# Antibody substitutions against a TonB C-terminal domain-containing protein

Target, a TonB C-terminal domain-containing protein from Verrucomicrobiota: MVPHRAAEAVKSSGSPRNPSGAGEANASSSGSPSSGPSWYYALIRDRLYAAWDQPLHLAAQNLVAKVQIFVAKDGRISKPVLLGSSGNEEFDRTALAAADQVETVGEARPSDVPETVTVTFRMVR

Starting antibody Fv: VH: QITLKESGPTLVKPTQTLTLTCTFSGFSPSTYVYGISWIRQPPGKALEWLASIAAFDVKEYNPSLKSRLTVTKDTSKNQVVLTMTNMDPVDTATYYCARLTKDGFDYWGQGTLVTVSS VL: DIQMTQSPSSLSTSVGDRVTITCRASQDISKYVAWYQQKPGKAPKLLIYDATNLQSGVASRFSGSGSGTDFTFTISSLQPEDVATYFCQQQYDTPFTFGQGTKLEIK

Predicted structure:
């Protein structure tokens, strides 16, 4: 278990996220609030979701995948690993491909953000 | 160079829906800037963050107001739109849009006062 | 939600004096505090980010310190143009929250 704030890319203290009804992907809540600023995790989520070729035909299944990435001090992203399968091979493959496609966060990693980050891939209605 | 400007109605009646538009220029929505945010300030009171929308449509809302808020963007027009339903006199405030970066809210619009009165 | 408790609520002092304003966060927020100046009828202006870093174009008499829960904003020598309300803001977690402000006046 990574003891840091998991970047499910959306920090939520039990609050609902964006309204459903669009094919847009959203991160859902999780992770520890103890490790680094929310803006960096939001940026990671934004980058990965921008690269995510969402399998819209699967949207009604409420699938969730968790992908772990390594973030270097300079913000370079590497080593995507499927940490939690959605149960659907196509969904999981698109999530891994998105994480593999993004080479950098575009900002240096703050010293209080751990180098392993978990991103939750979920389609919101 | 970098500018943001709020536009929309200045007077709204209770129960009506407020729609505000933030028009920005001088920076790219897809750059290092990771969001445009809406922040309000009731007269003589503290600032309250309402919502943010990132360059690639990731949205976050103040949970105390989430059921009333929708934020969207039109990248082709450099605009972000806030919709707030069921307005009440306590929602009377100056509404700002601001650029969100790792350095905080570094550029703000001039603000627009929205008065909600019966 | 992370509460930011700012003090004092108002302060009246003389040109050239050292001004100190404090903020306390309701939980550990590391260094993720910003300080803003707001003049009447104007939008806030970012002065300090990450508790200690001076925003570009901001006068060197402004400074910040602290980490964890206790943060301090300082004007080393008050100038007439510094009459304003000053706010702290935490950028650690959403909802982003602001202190109630300190109204600074010159005697």
């Amino acid at each position: 278990m990574v003891p840091h704030r998991a970047a499910e890319a959306v920090k939520s203290s039990g609050s609902p996220r964006n309204p459903s009804g669009a094919g847009e992907a959203n991160a859902s809540s999780s992770g520890s609030p103890s490790s680094g600023p929310s803006w960096y995790y939001a940026l990671i989520r934004d980058r990965l979701y921008a690269a995510w070729d969402q399998p819209l035909h699967l949207a009604a299944q409420n699938l969730v995948a968790k992908v772990q990435i390594f973030v270097a001090k300079d913000g370079r992203i590497s080593k995507p690993v499927l940490l939690g399968s959605s149960g659907n091979e196509e969904f999981d493959r698109t999530a891994l491909a998105a994480a593999d496609q993004v080479e950098t966060v575009g900002e240096a990693r703050p010293s209080d953000v751990p180098e392993t980050v978990t991103v939750t891939f979920r389609m919101v209605r | 160079q970098i500018t943001l400007k709020e536009s929309g109605p200045t007077l709204v009646k209770p129960t009506q829906t407020l729609t505000l538009t933030c028009t920005f220029s001088g920076f790219s929505p897809s750059t290092y800037v990771y969001g445009i945010s809406w922040i309000r300030q009731p007269p003589g009171k503290a600032l309250e963050w309402l919502a943010s929308i990132a360059a690639f449509d990731v949205k976050e809302y103040n949970p105390s107001l989430k059921s009333r808020l929708t934020v969207t963007k039109d990248t082709s027009k450099n605009q972000v739109v806030l919709t707030m339903t069921n307005m009440d006199p306590v929602d009377t405030a100056t509404y700002y849009c601001a650029r969100l970066t790792k350095d905080g809210f570094d550029y703000w619009g001039q603000g627009t006062l929205v008065t909600v009165s019966s | 939600d992370i509460q930011m408790t700012q003090s004092p609520s108002s302060l009246s002092t003389s040109v050239g004096d050292r001004v100190t304003i404090t903020c306390r966060a309701s939980q550990d927020i590391s260094k993720y505090v910003a300080w803003y100046q707001q003049k009447p009828g104007k939008a806030p202006k970012l002065l300090i980010y990450d508790a200690t870093n001076l925003q570009s174009g901001v006068a060197s008499r402004f400074s910040g310190s602290g980490s964890g829960t206790d943060f301090t904003f300082t004007i080393s020598s008050l100038q007439p143009e510094d009459v304003a309300t000053y706010f702290c803001q935490q950028q650690y977690d959403t909802p982003f929250t602001f202190g109630q402000g300190t109204k600074l006046e010159i005697k």

The site combines a helical stretch of the target, from Ser38 to Ala50, with the loop preceding it and loops carrying Glu107 and Asp112. Antibody residues are marked HC (heavy chain) or LC (light chain) and numbered sequentially along each chain; unmarked residues belong to the target.

At the outset, HC Tyr34 and HC Lys102 lie against Trp39, HC Phe56 and HC Val58 meet the helix around Asp46, and HC Glu60 forms a salt bridge with Arg45. LC Ser30 and LC Tyr32 hydrogen-bond to Asp112, while LC Tyr92 follows the loop leading into the helix.

Each round compares a variant with the parent sequence, the best design up to that point. All structures and binding effects are computed estimates that await experimental testing.

## Round 1: LC p.Tyr92Phe

If the binder takes on LC p.Tyr92Phe, its engagement with the target is predicted to suffer. In CDR-L3, LC Tyr92 rests against Gly36 and hydrogen-bonds to the Ser34 backbone, while its own backbone bonds to Ser38. Phenylalanine keeps the ring but lacks the hydroxyl. Losing the Ser34 bond is a plausible cause, although the variant cannot be placed reliably on the target.

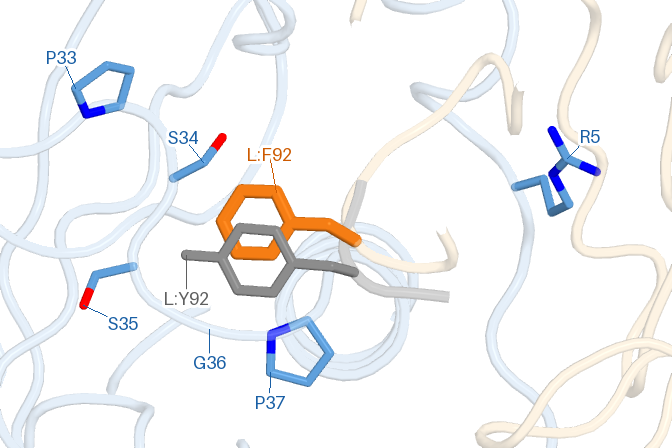
LC p.Tyr92Phe beside target Ser34 to Pro37, with the old side chain gray, the new one orange and target residues blue. Each close-up shows one of several predicted models, with close polar atoms joined by dashes; the text counts only contacts that most of the models share.

## Round 2: HC p.Phe56Lys / LC p.Tyr92Arg

Provided HC p.Phe56Lys / LC p.Tyr92Arg is present, the binder's hold is expected to loosen. HC Phe56 ordinarily covers Asp46 and Ala50, and LC Tyr92 covers Gly36. Flexible cations may be poor replacements for these flat surfaces, but the new arrangement is uncertain and neither substitution can be blamed alone.

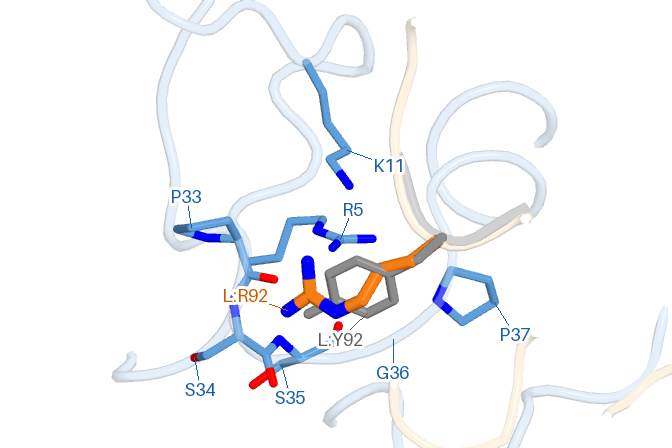
LC p.Tyr92Arg, superimposed on the parent's pose, near target Lys11 and Pro33 to Pro37.

## Round 3: LC p.Tyr92Phe / LC p.Phe96Met

With LC p.Tyr92Phe / LC p.Phe96Met, predicted binding weakens. The hydroxyl that reaches Ser34 is again removed, along with the LC Phe96 ring that grazes Ser38. No dependable complex emerges. Because the first substitution is unfavorable by itself, the result says little about methionine.

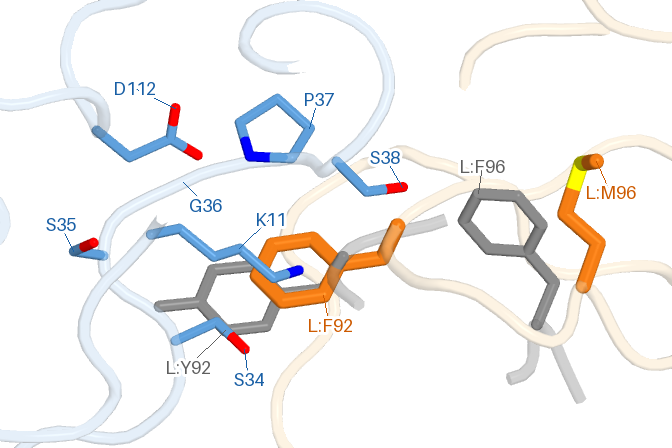
LC p.Tyr92Phe / LC p.Phe96Met with target Ser34 to Ser38 and Asp112.

## Round 4: LC p.Ser30Tyr / LC p.Asp93Thr

With the parent sequence as the baseline, LC p.Ser30Tyr / LC p.Asp93Thr lowers computed affinity. LC Ser30 hydrogen-bonds to Asp112, whereas LC Asp93 only brushes Ser38. Tyrosine may carry its hydroxyl too far out to replace serine's, but a negative charge disappears at the same time, and the variant's contacts are unresolved.

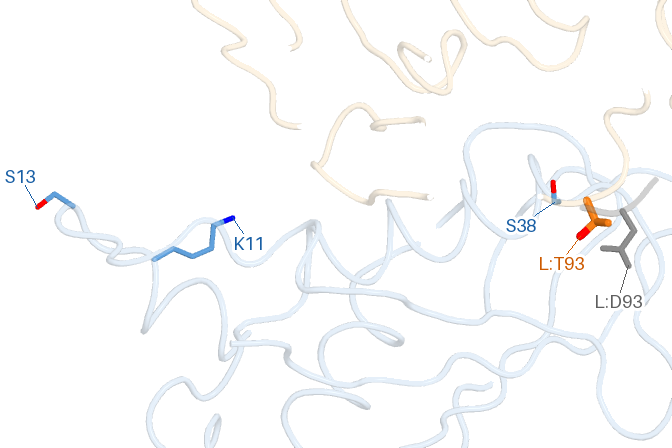
LC p.Asp93Thr near target Lys11, Ser13 and Ser38.

## Round 5: LC p.Tyr92Trp

It seems that LC p.Tyr92Trp, placed in the parent sequence, is favorable to predicted binding. The binder shifts, giving up the Ser34 hydrogen bond but retaining the backbone pairing with Ser38. Tryptophan spreads across Ser35, Gly36, Pro37 and Asp112. Its broader ring system probably repays the lost bond in a way phenylalanine cannot. The substitution is carried forward.

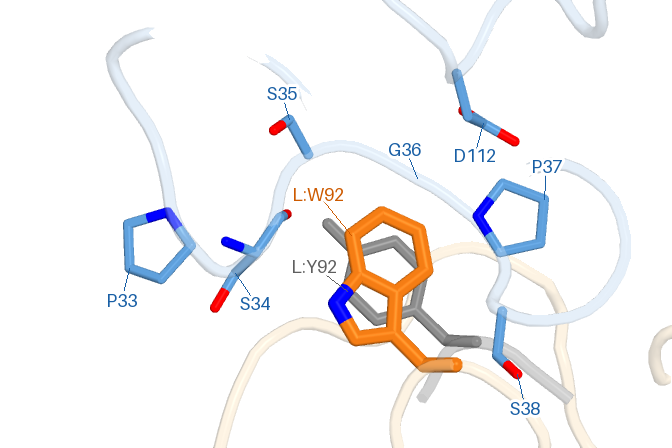
LC p.Tyr92Trp alongside target Pro33 to Ser38 and Asp112.

## Round 6: HC p.Val58Asn / HC p.Lys102Trp

If the binder takes on HC p.Val58Asn / HC p.Lys102Trp, its modelled engagement is severely impaired. In the new parent, HC Val58 meets Arg45 and Tyr49, and HC Lys102 of CDR-H3 lies against Trp39. One position becomes polar and the other bulky and neutral. Either could be disruptive, and no trustworthy structure distinguishes them.

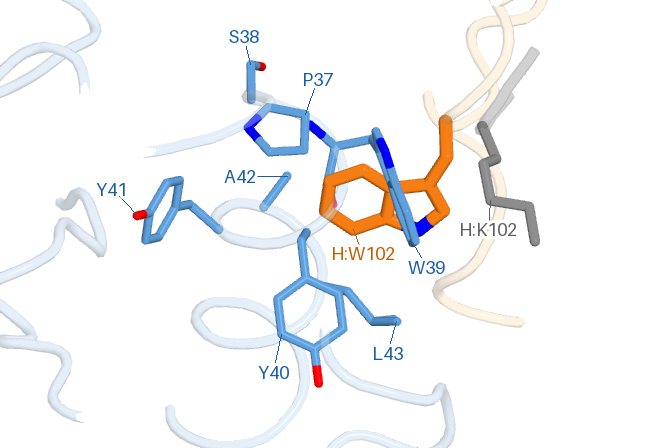
HC p.Lys102Trp, superimposed on the parent's pose, beside target Pro37 to Leu43.

## Round 7: HC p.Tyr61Met

Provided HC p.Tyr61Met is present, the binder's hold is expected to stay about the same. HC Tyr61 only skims Ser20 and Glu24. After a shift in pose, methionine makes no persistent target contact, suggesting a peripheral position. The parent sequence is retained.

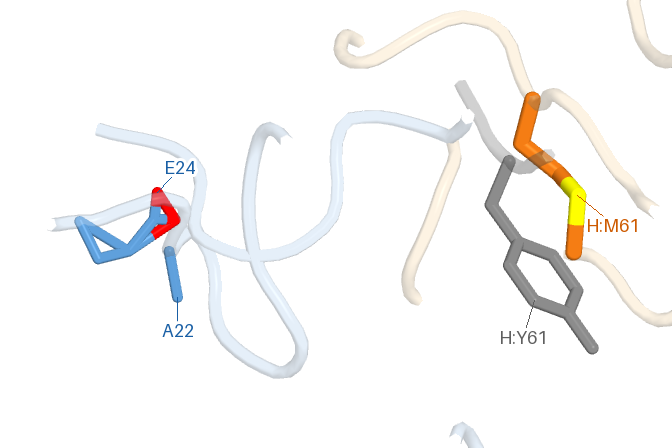
HC p.Tyr61Met with target Ala22 and Glu24.

## Round 8: HC p.Lys102Met

With HC p.Lys102Met, predicted binding weakens sharply. Lysine offers Trp39 a hydrocarbon stem and a positive tip, both suited to an aromatic face. Methionine has similar reach without the charge, and the variant finds no well-defined placement. Charge therefore seems important here, perhaps also because Glu107 is nearby.

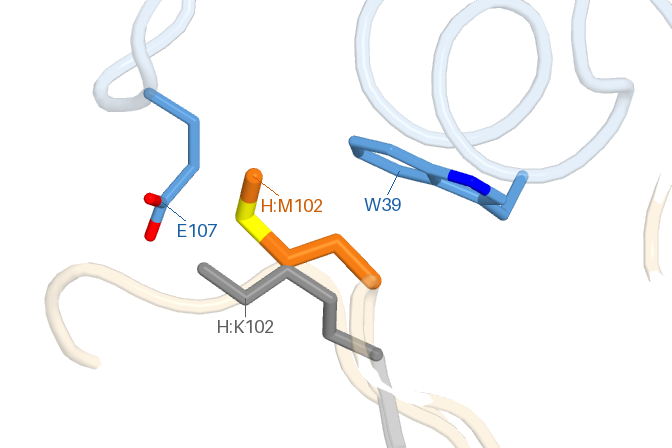
HC p.Lys102Met with target Trp39 and Glu107.

## Round 9: HC p.Phe56Glu / HC p.Lys102Leu

Relative to the parent sequence, HC p.Phe56Glu / HC p.Lys102Leu greatly lowers computed affinity. The ring against Asp46 and Ala50 becomes a carboxylate, which Asp46 may repel, and the positive charge beside Trp39 is lost. The resulting geometry is uncertain, and the two effects cannot be separated.

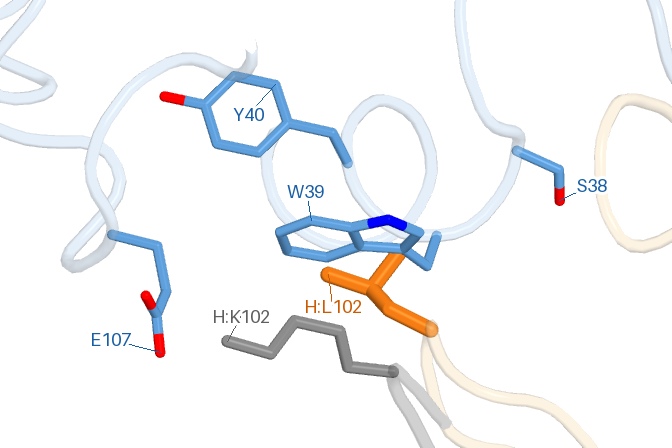
HC p.Lys102Leu, superimposed on the parent's pose, near target Ser38 to Tyr40 and Glu107.

## Round 10: HC p.Val58Glu

It seems that HC p.Val58Glu is largely inconsequential for predicted binding. Valine's contacts with Arg45 and Tyr49 give way, in a shifted pose, to packing against Arg45 and Asp46, a salt bridge to the former and a backbone hydrogen bond to the latter. The cost of stripping water from glutamate, or the lost Tyr49 contact, may cancel these gains. The substitution is not kept.

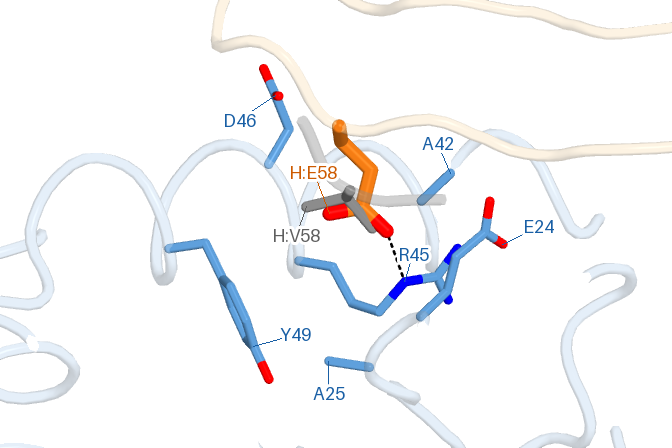
HC p.Val58Glu among target Arg45, Asp46 and Tyr49.

## Round 11: HC p.Phe56Asn

If the binder takes on HC p.Phe56Asn, its engagement is predicted to be badly impaired. Asparagine is smaller and more polar than the ring that covers Asp46 and Ala50. Although the variant yields no reliable complex, this single substitution suggests that nonpolar coverage of the helix matters considerably.

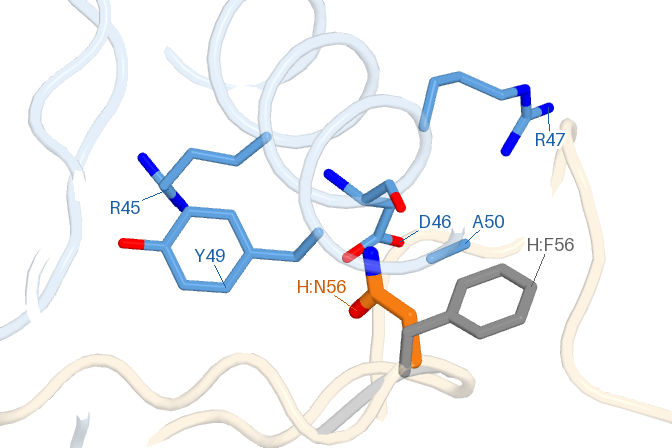
HC p.Phe56Asn, superimposed on the parent's pose, near target Asp46, Arg47 and Ala50.

## Round 12: HC p.Lys102Tyr

Provided HC p.Lys102Tyr is present, the binder's hold is expected to loosen greatly. Tyrosine could in principle replace lysine's contact with Trp39 by stacking, yet no convincing arrangement appears. A ring and a neutral hydroxyl apparently cannot stand in for a flexible cation.

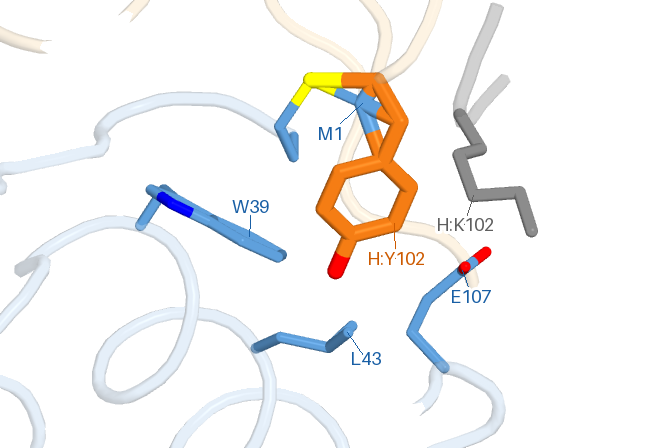
HC p.Lys102Tyr with target Trp39, Leu43 and Glu107.

## Round 13: HC p.Val58Phe

With HC p.Val58Phe, predicted binding improves. Where valine meets Arg45 and Tyr49, phenylalanine contacts Arg45 and Asp46, reaches Ala22 and Gly23, and hydrogen-bonds through its backbone to Asp46. The larger side chain may help by spanning two target segments. The binder also repositions, and a new salt bridge between LC Asp93 and Lys11 could contribute. This variant becomes the parent sequence.

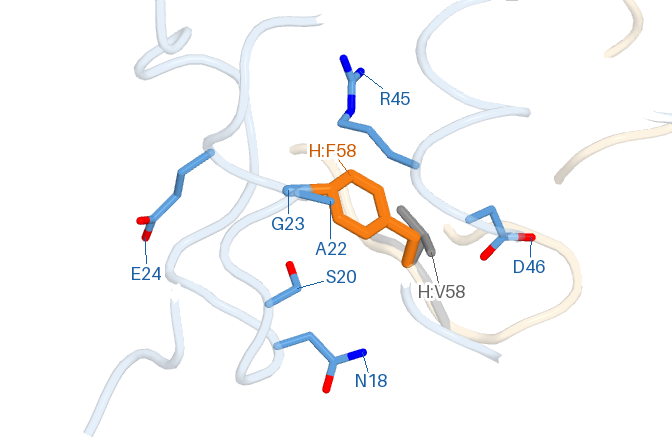
HC p.Val58Phe near target Ala22, Gly23, Arg45 and Asp46, with the earlier binder superimposed on the new pose.

## Round 14: HC p.Tyr32Arg / HC p.Lys102Phe

With the parent sequence as the baseline, HC p.Tyr32Arg / HC p.Lys102Phe lowers computed affinity. In this parent, HC Lys102 both touches Trp39 and forms a salt bridge with Glu107; phenylalanine preserves only the Trp39 contact. HC Arg32 leans on Glu107, which the tyrosine scarcely reaches, but makes no replacement bridge. The pose moves and LC Asp93 loses its bridge to Lys11, so lost charge pairing is a reasonable explanation.

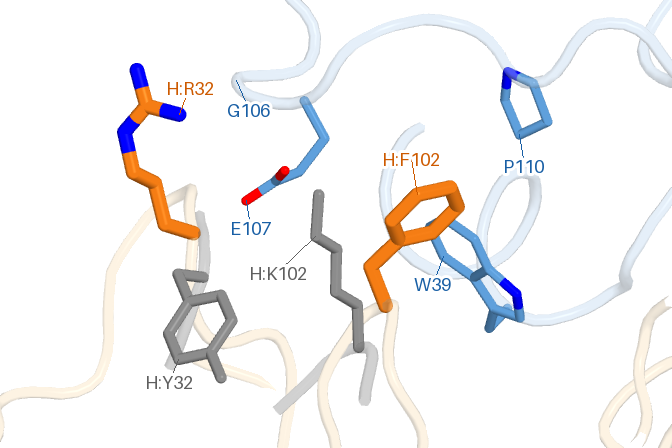
HC p.Tyr32Arg / HC p.Lys102Phe with target Trp39, Gly106, Glu107 and Pro110.

## Round 15: HC p.Phe56Asn / HC p.Phe58Leu

It seems that HC p.Phe56Asn / HC p.Phe58Leu is highly unfavorable to predicted binding. CDR-H2 loses both rings around Asp46, one extending to Ala50 and the other to Ala22 and Gly23, and the binder's position becomes uncertain. Asparagine alone is very costly in round 11, so leucine's effect remains unknown.

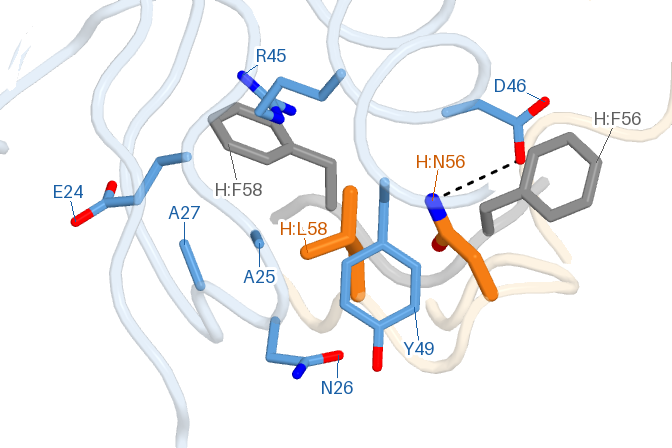
HC p.Phe56Asn / HC p.Phe58Leu near target Glu24, Ala25, Arg45, Asp46 and Tyr49.

## Round 16: HC p.Ala55Ile / LC p.Thr94Glu

If the binder takes on HC p.Ala55Ile / LC p.Thr94Glu, its engagement is predicted to be greatly enhanced. LC Thr94 makes only glancing contact with Lys11 and Ser38, whereas the longer glutamate hydrogen-bonds to Ser38 and forms a salt bridge with Arg45. HC Ile55 keeps alanine's backbone bond to Asp46. As the pose adjusts, HC Thr31 meets Leu43 and the bridge between LC Asp93 and Lys11 opens. Glutamate offers the more visible explanation, but neither substitution is tested alone. Both are carried forward.

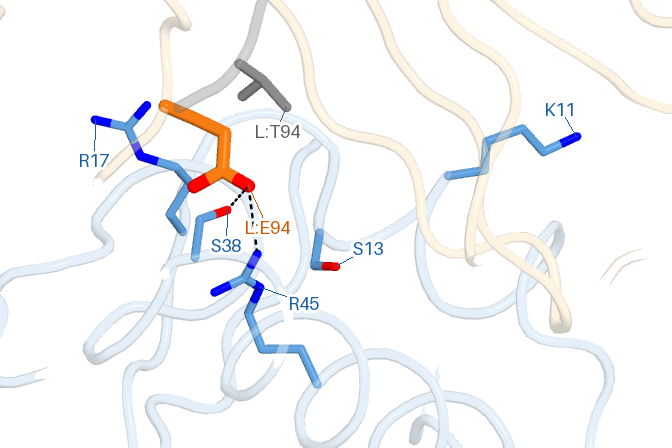
LC p.Thr94Glu with target Lys11, Ser38 and Arg45.

## Round 17: HC p.Pro29Leu / HC p.Ile55Val

Provided HC p.Pro29Leu / HC p.Ile55Val is present, the binder's hold is expected to tighten. Neither residue at HC position 29 touches the target consistently, and HC Val55 maintains the backbone bond to Asp46, so local contacts do not explain the gain. The effect may be indirect, since the pose shifts and HC Phe58 gains contact with Ala25. Both substitutions are kept.

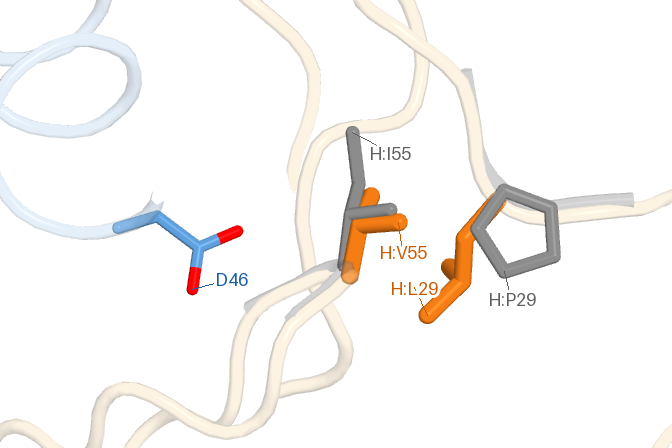
HC p.Pro29Leu / HC p.Ile55Val and target Asp46, with the earlier binder superimposed on the new pose.

## The final design and what the target favors

The round 17 variant ranks best overall, with predicted binding far better than that of the start. It carries HC p.Pro29Leu / HC p.Ala55Val / HC p.Val58Phe / LC p.Tyr92Trp / LC p.Thr94Glu, and its interface is modelled with confidence.

Final sequence: VH: QITLKESGPTLVKPTQTLTLTCTFSGFSLSTYVYGISWIRQPPGKALEWLASIAVFDFKEYNPSLKSRLTVTKDTSKNQVVLTMTNMDPVDTATYYCARLTKDGFDYWGQGTLVTVSS VL: DIQMTQSPSSLSTSVGDRVTITCRASQDISKYVAWYQQKPGKAPKLLIYDATNLQSGVASRFSGSGSGTDFTFTISSLQPEDVATYFCQQQWDEPFTFGQGTKLEIK

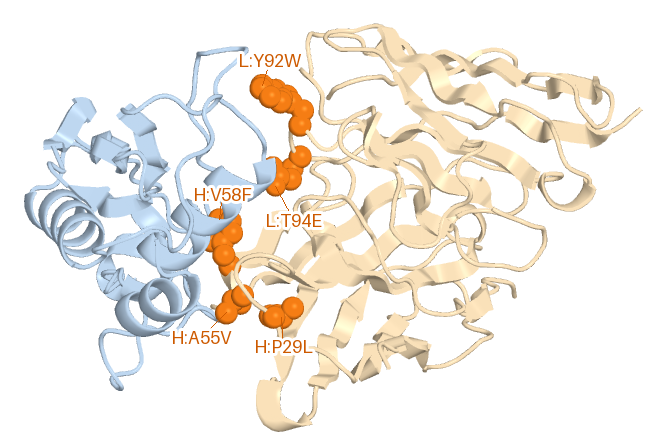
The whole final complex, with the target pale blue, the binder pale orange and side chains that differ from the start as orange spheres.

The predictions favor broad aromatic surfaces on the helix and the loop before it. HC Phe56 covers Val10, Asp46, Arg47 and Ala50, while HC Phe58 spans from Glu24 and Ala25 to Arg45, Asp46 and Tyr49. Both join HC Val55 in directing backbone hydrogen bonds to Asp46. LC Trp92 lies over Ser34, Gly36 and Pro37. HC Tyr34 against Trp39 and LC Tyr32 against Pro37 and Asp112 extend this pattern, although neither is varied.

They also favor charge at particular positions: lysine at HC 102 beside Trp39, and glutamate at LC 94, introduced with another substitution, which joins HC Glu60 in pairing with Arg45. An added salt bridge is not sufficient in itself, since glutamate at HC 58 reaches the same arginine without a predicted gain.

The predictions argue against neutral replacements for HC Lys102, whether aliphatic or aromatic, against polar replacements for HC Phe56, and against removing the hydroxyl at LC 92 without supplying a larger ring.